# Substitutions in an antibody Fv modelled against a bacterial DUF2141 protein

A loop lysine, held between two antibody aspartates in the starting model, marks the site on this target, a bacterial DUF2141 domain-containing protein. All structures and binding effects here are computed, not measured, and may be mistaken.

Target sequence: MKTIAPLFAFAWLALGAATASAATVQIVVANIKEAKGTIRMSLCPQDKFLGDDCPYSGTAPATVPQATVVIPNVAPGVYAVQGYQDVNDNHKVDRTLLGVPEEGVAFSRDPSYFFAPPDFKDAAFTVSPQGTRVTLRLRYF

Starting Fv: VH: QVQLQQSGAELVKPGASVKISCKASGYTLTTHDMNWVKQRPGKGLEWIGQIDPDNGGTNYNGKFKGKATLTADKSSSTAYMQFSSLTSEDSAVYFCARSTQLVPNVFSYWGQGTTLTVSS VL: DIQMTQTTSSLSASLGDRVSISCRASQDISNNLNWYQQKPDGTVKLLIHYANKLASGVPSRFSGSGFGTDYSLTITNLEQEDIATYFCQQILQLPFTFGAGTKLEIK

Predicted complex (target, then binder):
Amino acid sequence: MKTIAPLFAFAWLALGAATASAATVQIVVANIKEAKGTIRMSLCPQDKFLGDDCPYSGTAPATVPQATVVIPNVAPGVYAVQGYQDVNDNHKVDRTLLGVPEEGVAFSRDPSYFFAPPDFKDAAFTVSPQGTRVTLRLRYF
Amino acid sequence: QVQLQQSGAELVKPGASVKISCKASGYTLTTHDMNWVKQRPGKGLEWIGQIDPDNGGTNYNGKFKGKATLTADKSSSTAYMQFSSLTSEDSAVYFCARSTQLVPNVFSYWGQGTTLTVSS
Amino acid sequence: DIQMTQTTSSLSASLGDRVSISCRASQDISNNLNWYQQKPDGTVKLLIHYANKLASGVPSRFSGSGFGTDYSLTITNLEQEDIATYFCQQILQLPFTFGAGTKLEIK
């Protein structure tokens, strides 16, 4: 005789509604010099930063002087943005022989990176449950 | 899910040619540079060269220029390395390795290796 | 060519130990250095790039340090799965070159 009446079912329904508020991140990409191709941005937690496997990404058409990339359904937390202007739509950062980007590249908070990739701490920002808007600038080499 | 599957072991005679394949899955071949690395027992690793599979552009280690030829076939999602005029010094394990996009020349995914034995 | 030297060819340690593996470049490489792990079955995995940046999926017990010509890979709390050969690689200039490797065994 084991009547399992879950008196807590009503509480879980209320909590489920509260957890539905995933955040929207708006990435304003400034300093776009040509209206060519696609702006491709990724939103990366620390352990994915500078890699190819970031859990969130988005695109926008390249427009001068800026474009906004909108990434919906982001779990609140600490992230960095990384990305580039894909001028020829080949889904690749085109580079010279020694690895210098031939397309504009950007990171959130515009960290200094003299010949070195930026540190996560210098690009990191918090995505709040209400959403977050971040501005960054393309750099051309 | 990114996987680089290399062709099987090769046993060949001196002077022959061989073509080793590296089939990419879990991503589009043309979006990342592909590298090739030689490993001889006790000799560590040597970078052979790099190919951009989108446009066919290559960079070679000067030690392998004229010896190795790198190609890629977009339609089969496969990169190739061909050796010519094989000698016993070419006996080694050969790897393909994919670079990351935003940080150049970081080999984030490797094939399983292909053993080449050159024996008379 | 930039020569990469790993002076220690093999290293033996106990489970739970901390070890450091050294790598020296013949010239300043400005942290343009990667570390790779090759398991006994031959599989190769990226551990660290740019001297101290941990690759995706690599346990935090791995770390890299150094600058200029002198670099090291540190592994804390050694586990059985850490039996492998560890290679450094410079990527400052062509041709990219590797150290000869350091084989780690757990006694």

Numbering is sequential along each chain. Binder residues carry VH or VL, and all others belong to the target. Each design is compared with the current lead, initially the starting Fv.

## 1. VH T100P and VH P104I

In CDR-H3, VH Thr100 rests against target Asp52, and VH Pro104 against Arg95 and Gly99. Together, the substitutions confer greatly diminished predicted binding. No reliable pose emerges, perhaps because relocating a proline reshapes the loop.

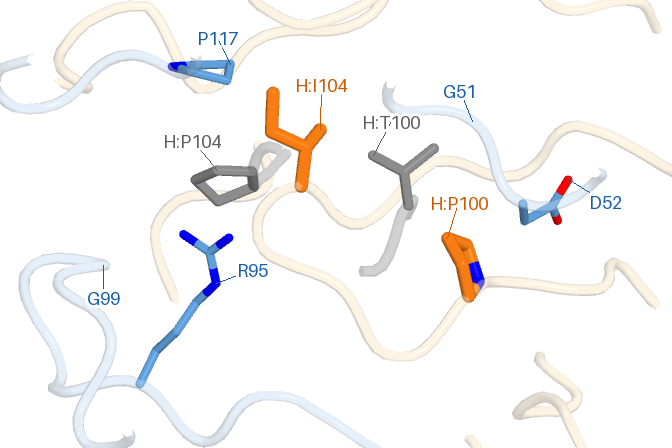
VH T100P and P104I near target Asp52, Arg95 and Gly99, with old side chains gray, new ones orange and target residues blue. The close-ups each come from a single predicted structure, whose polar contacts are dashed; the text follows the consensus of the predictions, so the two can differ.

## 2. VH D33Y and VH T100A

VH Asp33 in CDR-H1 forms a salt bridge with Lys92, while VH Thr100 contacts Asp52. The variant is predicted to bind about as well, and is not retained. VH Tyr33 lies along Lys92 and hydrogen-bonds to the Arg95 backbone, possibly offsetting the lost charge pair. VH Ala100 only grazes Asp52.

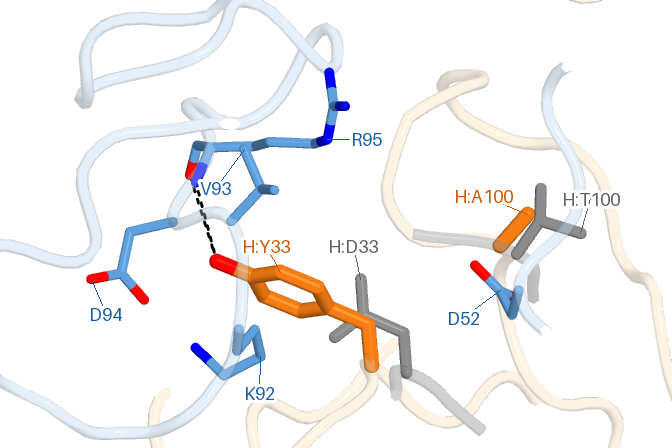
VH D33Y and T100A near target Asp52, Lys92 and Arg95.

## 3. VH D54Y and VL K53N

VH Asp54 in CDR-H2 scarcely reaches Asn90. VL Lys53 in CDR-L2 contacts Leu50 and Pro117 and pairs with Asp119. Predicted binding is enhanced, and this design becomes the current lead. VH Tyr54 covers Asn90 and Lys92, whereas VL Asn53 merely brushes Phe49 and Leu50. The added aromatic surface may outweigh the lost salt bridge.

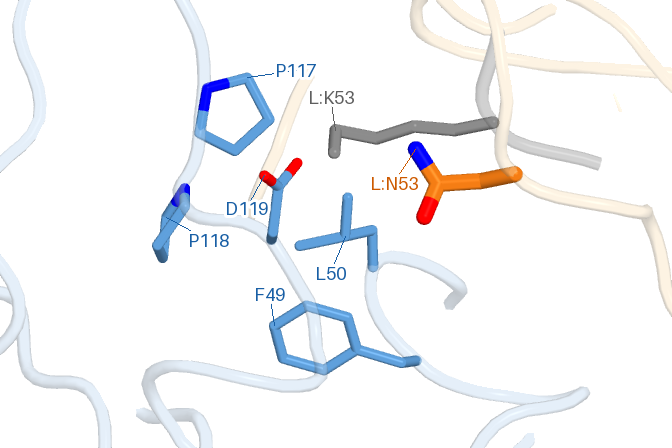
VL K53N near target Phe49, Leu50, Pro117 and Asp119.

## 4. VH D52S and VL Y50E

VH Asp52 forms a salt bridge with Lys92, and VL Tyr50 sits on Pro117. With both replaced, engagement will likely be severely impaired. The pose is uncertain, but removing a charge partner and placing a carboxylate by a nonpolar patch could each be costly.

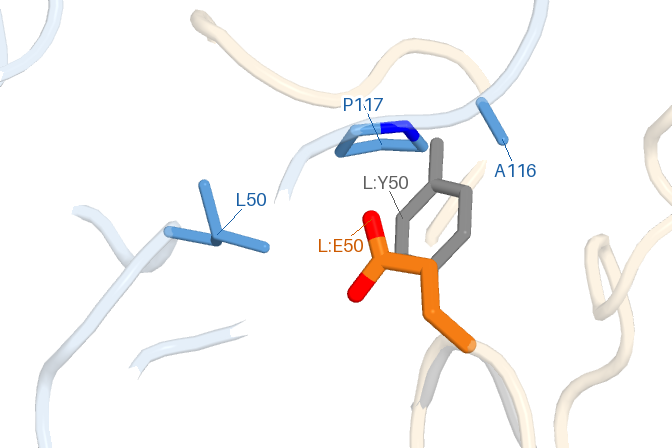
VL Y50E near target Leu50, Ala116 and Pro117.

## 5. VL Y50I and VL S56Y

VL Tyr50 contacts Pro117, and VL Ser56 hydrogen-bonds to Lys48. When these substitutions enter the current lead, predicted binding is sharply weakened. VL Ile50 touches Leu50 and Pro117, and VL Tyr56 meets Lys48 without the hydrogen bond. Lost VH contacts with His91 and Lys92 may also contribute.

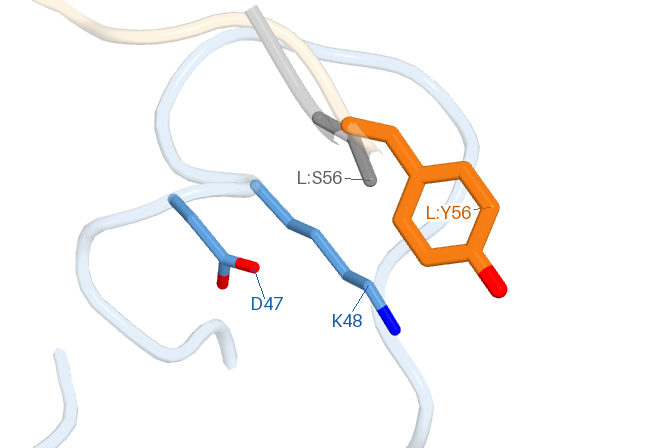
VL S56Y near target Asp47 and Lys48.

## 6. VH T31S and VL S56R

VH Thr31 leans on His91, while VL Ser56 bonds to Lys48. The pair confers diminished predicted binding. VH Ser31 keeps its contact, and VL Arg56 trades Lys48 for a salt bridge with Asp53. That gain may not repay the hydrogen bonds lost to Lys48 and, elsewhere, to Arg95 and Asp53.

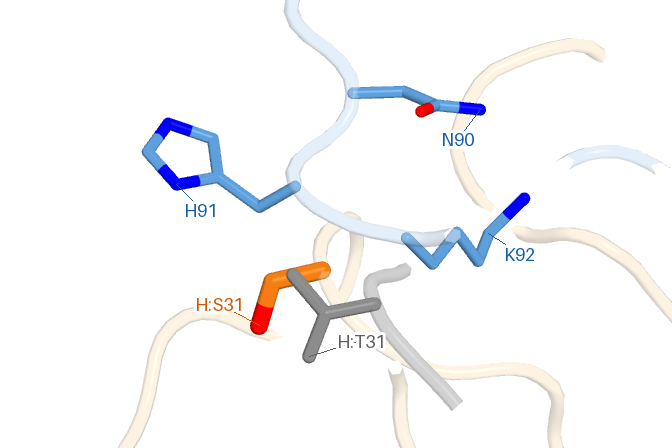
VH T31S near target Asn90, His91 and Lys92.

## 7. VH S108D and VL F96L

Neither VH Ser108 in CDR-H3 nor VL Phe96 in CDR-L3 touches the target consistently. The variant is predicted to bind better and becomes the current lead. VL Leu96 stays clear of the target, and VH Asp108 approaches the like-charged Asp52. The VH Thr30 backbone gains a hydrogen bond to Lys92, but the substituted residues' own contacts do not explain the improvement.

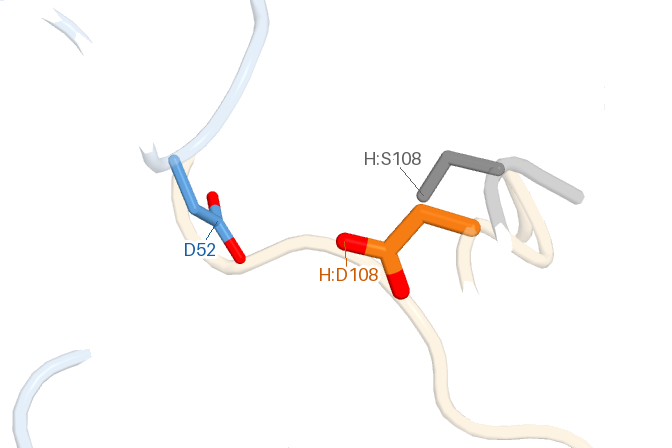
VH S108D near target Asp52.

## 8. VH H32L and VH D33E

VH His32 hydrogen-bonds to Asp52, and VH Asp33 pairs with Lys92. Predicted binding is greatly diminished, with no dependable pose. Leucine's side chain cannot hydrogen-bond, and the longer glutamate may misplace its charge.

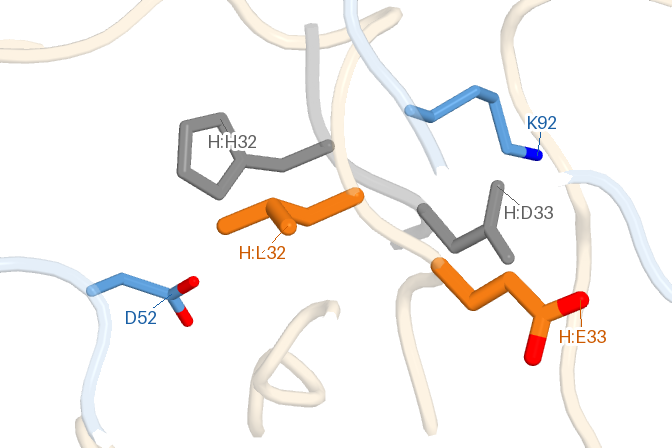
VH H32L and D33E near target Asp52 and Lys92.

## 9. VH N59L and VH P104A

VH Asn59 in CDR-H2 lightly touches Leu97, and VH Pro104 rests on Arg95. If the binder takes on both substitutions, engagement will likely be preserved, and the current lead stands. VH Leu59 meets Leu97 and VH Ala104 still contacts Arg95, suggesting that the proline ring is dispensable here.

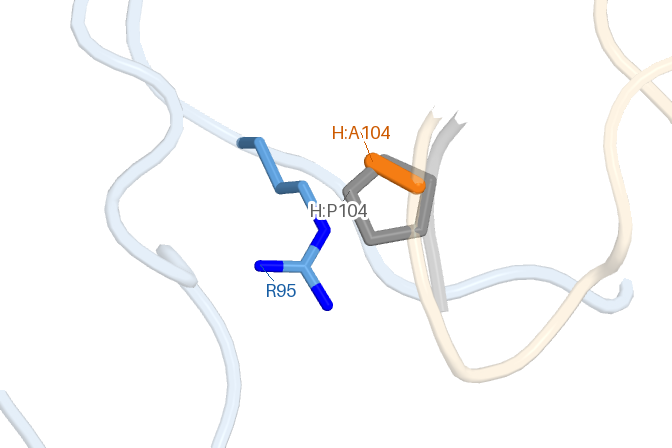
VH P104A near target Arg95.

## 10. VH Y54R and VL S56R

VH Tyr54 contacts Asn90 and bonds to the Asn88 backbone. VL Ser56 bonds to Lys48 and Asp53. When both become arginine, predicted binding is much weakened. No pose is well defined, although repulsion from Lys92 and Lys48 is conceivable.

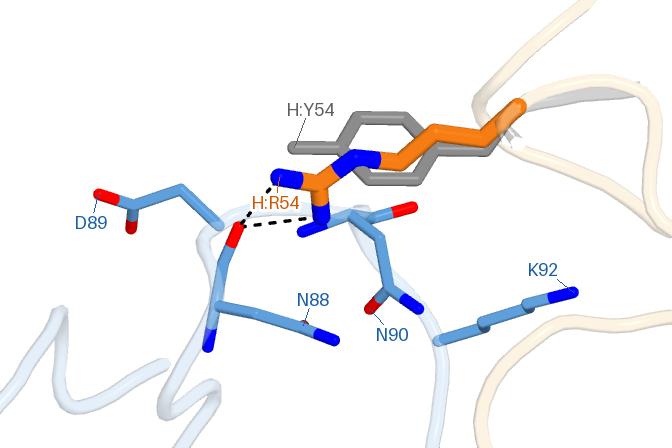
VH Y54R near target Asn88, Asn90 and Lys92.

## 11. VH Q101S and VH V103L

VH Gln101 lies against Asp52, His91 and Lys92 and bonds to the His91 backbone. VH Val103 contacts Leu50 and Pro117. The substitutions confer strongly diminished predicted binding. VH Ser101 bonds to Asp52 and Val93 but appears too short to reach His91, while VH Leu103 keeps only Leu50.

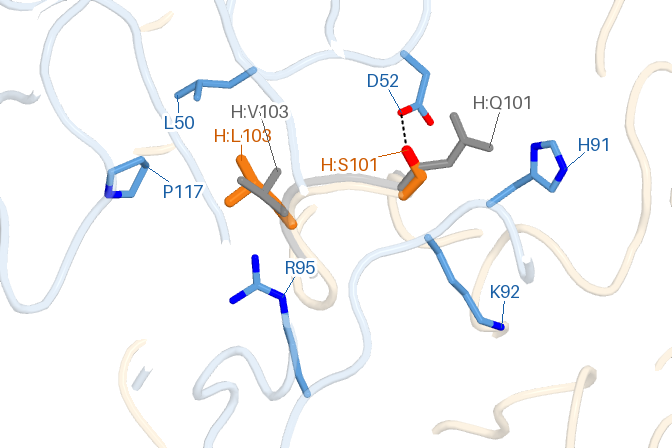
VH Q101S and V103L near target Leu50, Asp52, His91 and Pro117.

## 12. VH D33T and VH L102I

VH Asp33 engages Lys92, and VH Leu102 reaches the strand residues Gln82 and Phe107. The variant is predicted to bind far worse. VH Ile102 keeps those contacts, but VH Thr33, unlike the earlier tyrosine, offers Lys92 nothing in place of the salt bridge. That loss is plausible as a cause, though isoleucine's branching may also matter.

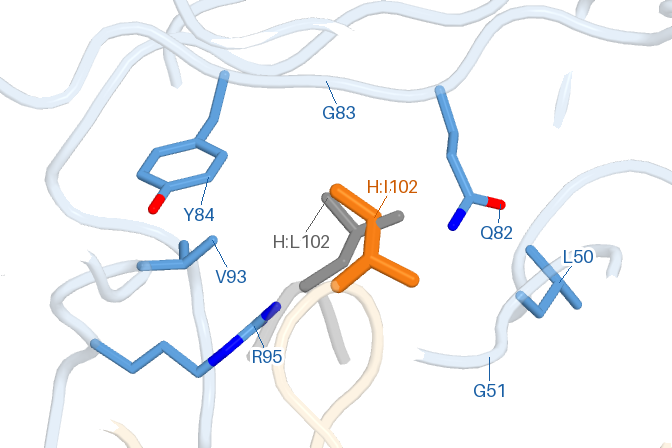
VH L102I near target Leu50, Gln82 and Arg95.

## 13. VL Y50F and VL N53V

VL Tyr50 covers Ala116 and Pro117, while VL Asn53 skims Phe49 and Leu50. Predicted binding is markedly diminished. Both substitutions remove polar groups, but without a trustworthy pose the cause remains unclear.

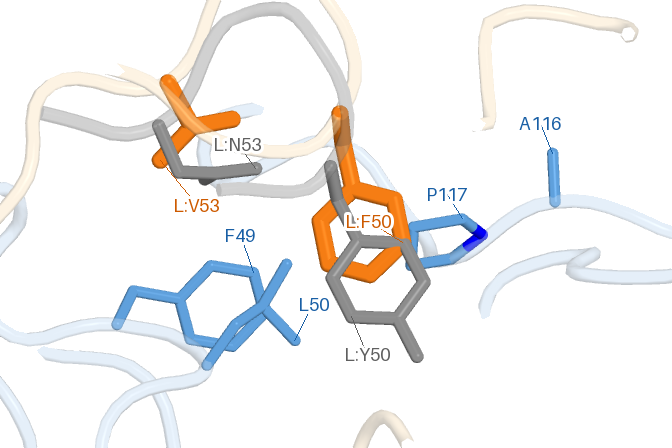
VL Y50F and N53V near target Phe49, Leu50, Ala116 and Pro117.

## 14. VH S99T and VH T100L

VH Ser99 hardly reaches Asp52, which VH Thr100 contacts directly. With both substitutions, engagement will likely be enhanced, and this design becomes the current lead. VH Thr99 makes no lasting contact, VH Leu100 spans Gly51 and Asp52, and VH Leu102 gains Leu50. Fuller nonpolar coverage of this loop may explain the gain.

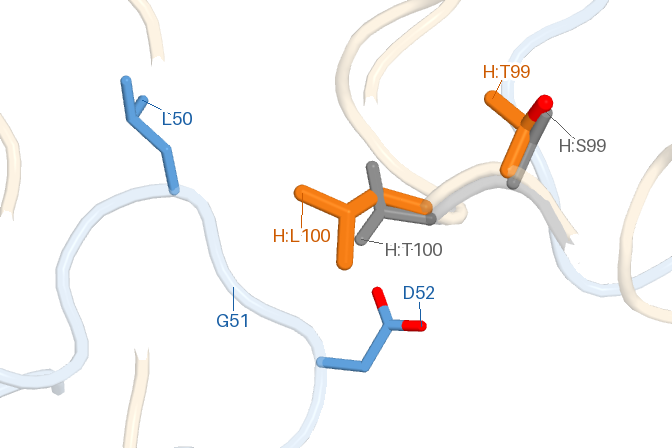
VH S99T and T100L near target Leu50, Gly51 and Asp52.

## 15. VH P53I and VL N32W

VH Pro53 grazes Lys92, and VL Asn32 in CDR-L1 bonds to the Phe115 backbone. When the substitutions are introduced, predicted binding is greatly weakened. VL Trp32 keeps that bond and adds Ala116 and Pro117, while VH Ile53 loses contact. Hydrogen bonds to Asn88 and Lys92 disappear, suggesting a disturbed fit around CDR-H2.

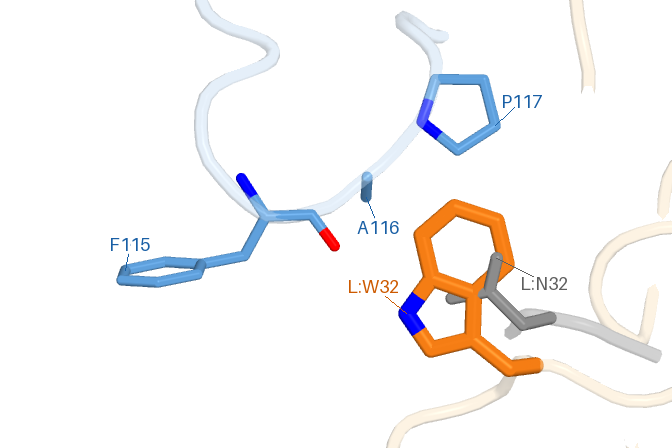
VL N32W near target Phe115, Ala116 and Pro117.

## 16. VH Y54Q and VL H49F

VH Tyr54 engages Asn88 and Asn90, and the framework residue VL His49 contacts Leu50. The pair confers greatly diminished predicted binding. VL Phe49 retains Leu50, while VH Gln54 bonds to Asn90 but loses Asn88. A flexible amide may substitute poorly for the ring, though either change could be responsible.

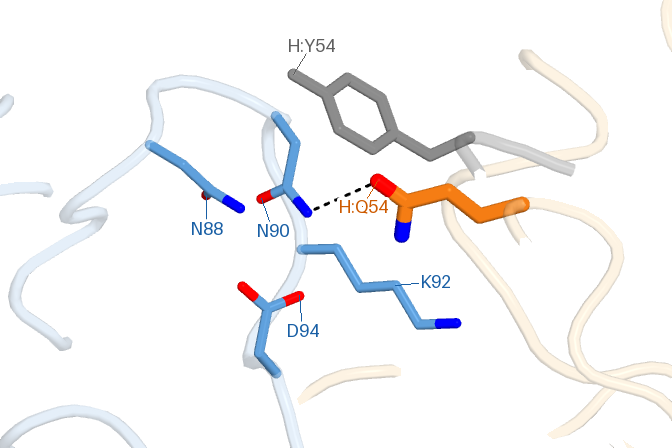
VH Y54Q near target Asn88, Asn90 and Lys92.

## 17. VH L102W and VH P104D

VH Leu102 fits against Leu50, Gln82 and Phe107, and VH Pro104 against Arg95. The variant is predicted to bind far worse, and its pose is unresolved. Tryptophan may be too bulky for this space, or aspartate may unsettle the loop.

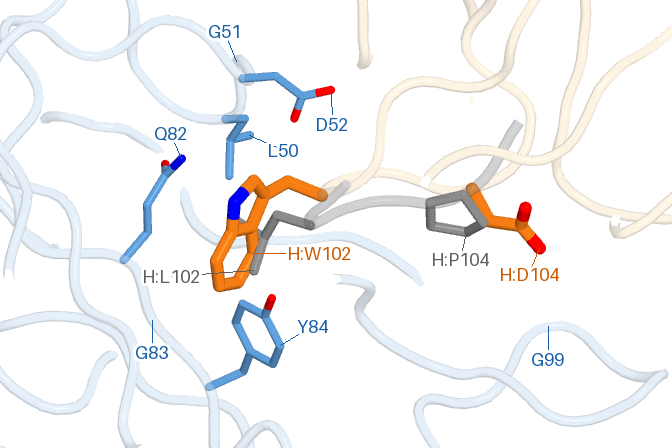
VH L102W and P104D near target Leu50, Gln82, Tyr84 and Gly99.

## What the predictions favor

The best overall is design 14, carrying VH D54Y, S99T, T100L and S108D with VL K53N and F96L. It is predicted to bind far better than the starting Fv, with a confidently modelled interface.

Final Fv: VH: QVQLQQSGAELVKPGASVKISCKASGYTLTTHDMNWVKQRPGKGLEWIGQIDPYNGGTNYNGKFKGKATLTADKSSSTAYMQFSSLTSEDSAVYFCARTLQLVPNVFDYWGQGTTLTVSS VL: DIQMTQTTSSLSASLGDRVSISCRASQDISNNLNWYQQKPDGTVKLLIHYANNLASGVPSRFSGSGFGTDYSLTITNLEQEDIATYFCQQILQLPLTFGAGTKLEIK

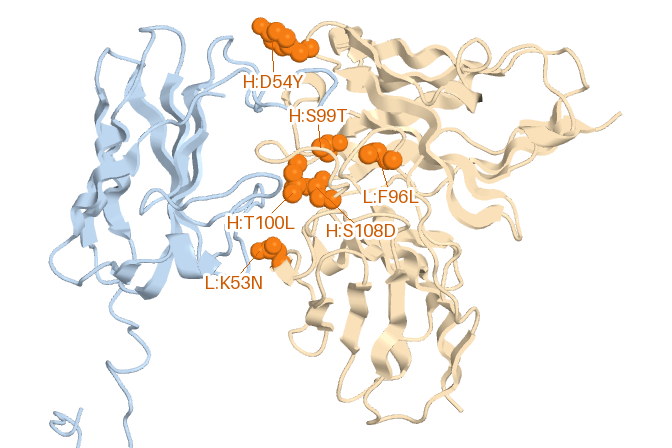
The final complex, with the target pale blue, the binder pale orange and side chains differing from the start as orange spheres.

Because substitutions came in pairs, individual preferences are inferences. Around Lys92, the predictions favor aspartates at VH 33 and VH 52, although tyrosine appears tolerable at VH 33. They also favor tyrosine at VH 54 beside Asn88 and Asn90, and a glutamine at VH 101 long enough to reach His91.

Target Asp52 takes polar partners, VH His32 and VH Arg98. Medium-sized aliphatic side chains suit the neighboring surface, with VH Leu100 over Gly51, VH Val103 on Leu50, and VH Leu102 reaching Gln82 and Phe107. In VL, the predictions favor Tyr50 over Ala116 and Pro117, and the small, polar Ser56 beside Lys48.

They argue against leaving VH 33 without a Lys92 contact, shortening VH 101, enlarging VH 102 or VL 56, relocating the CDR-H3 proline, and replacing either interface tyrosine.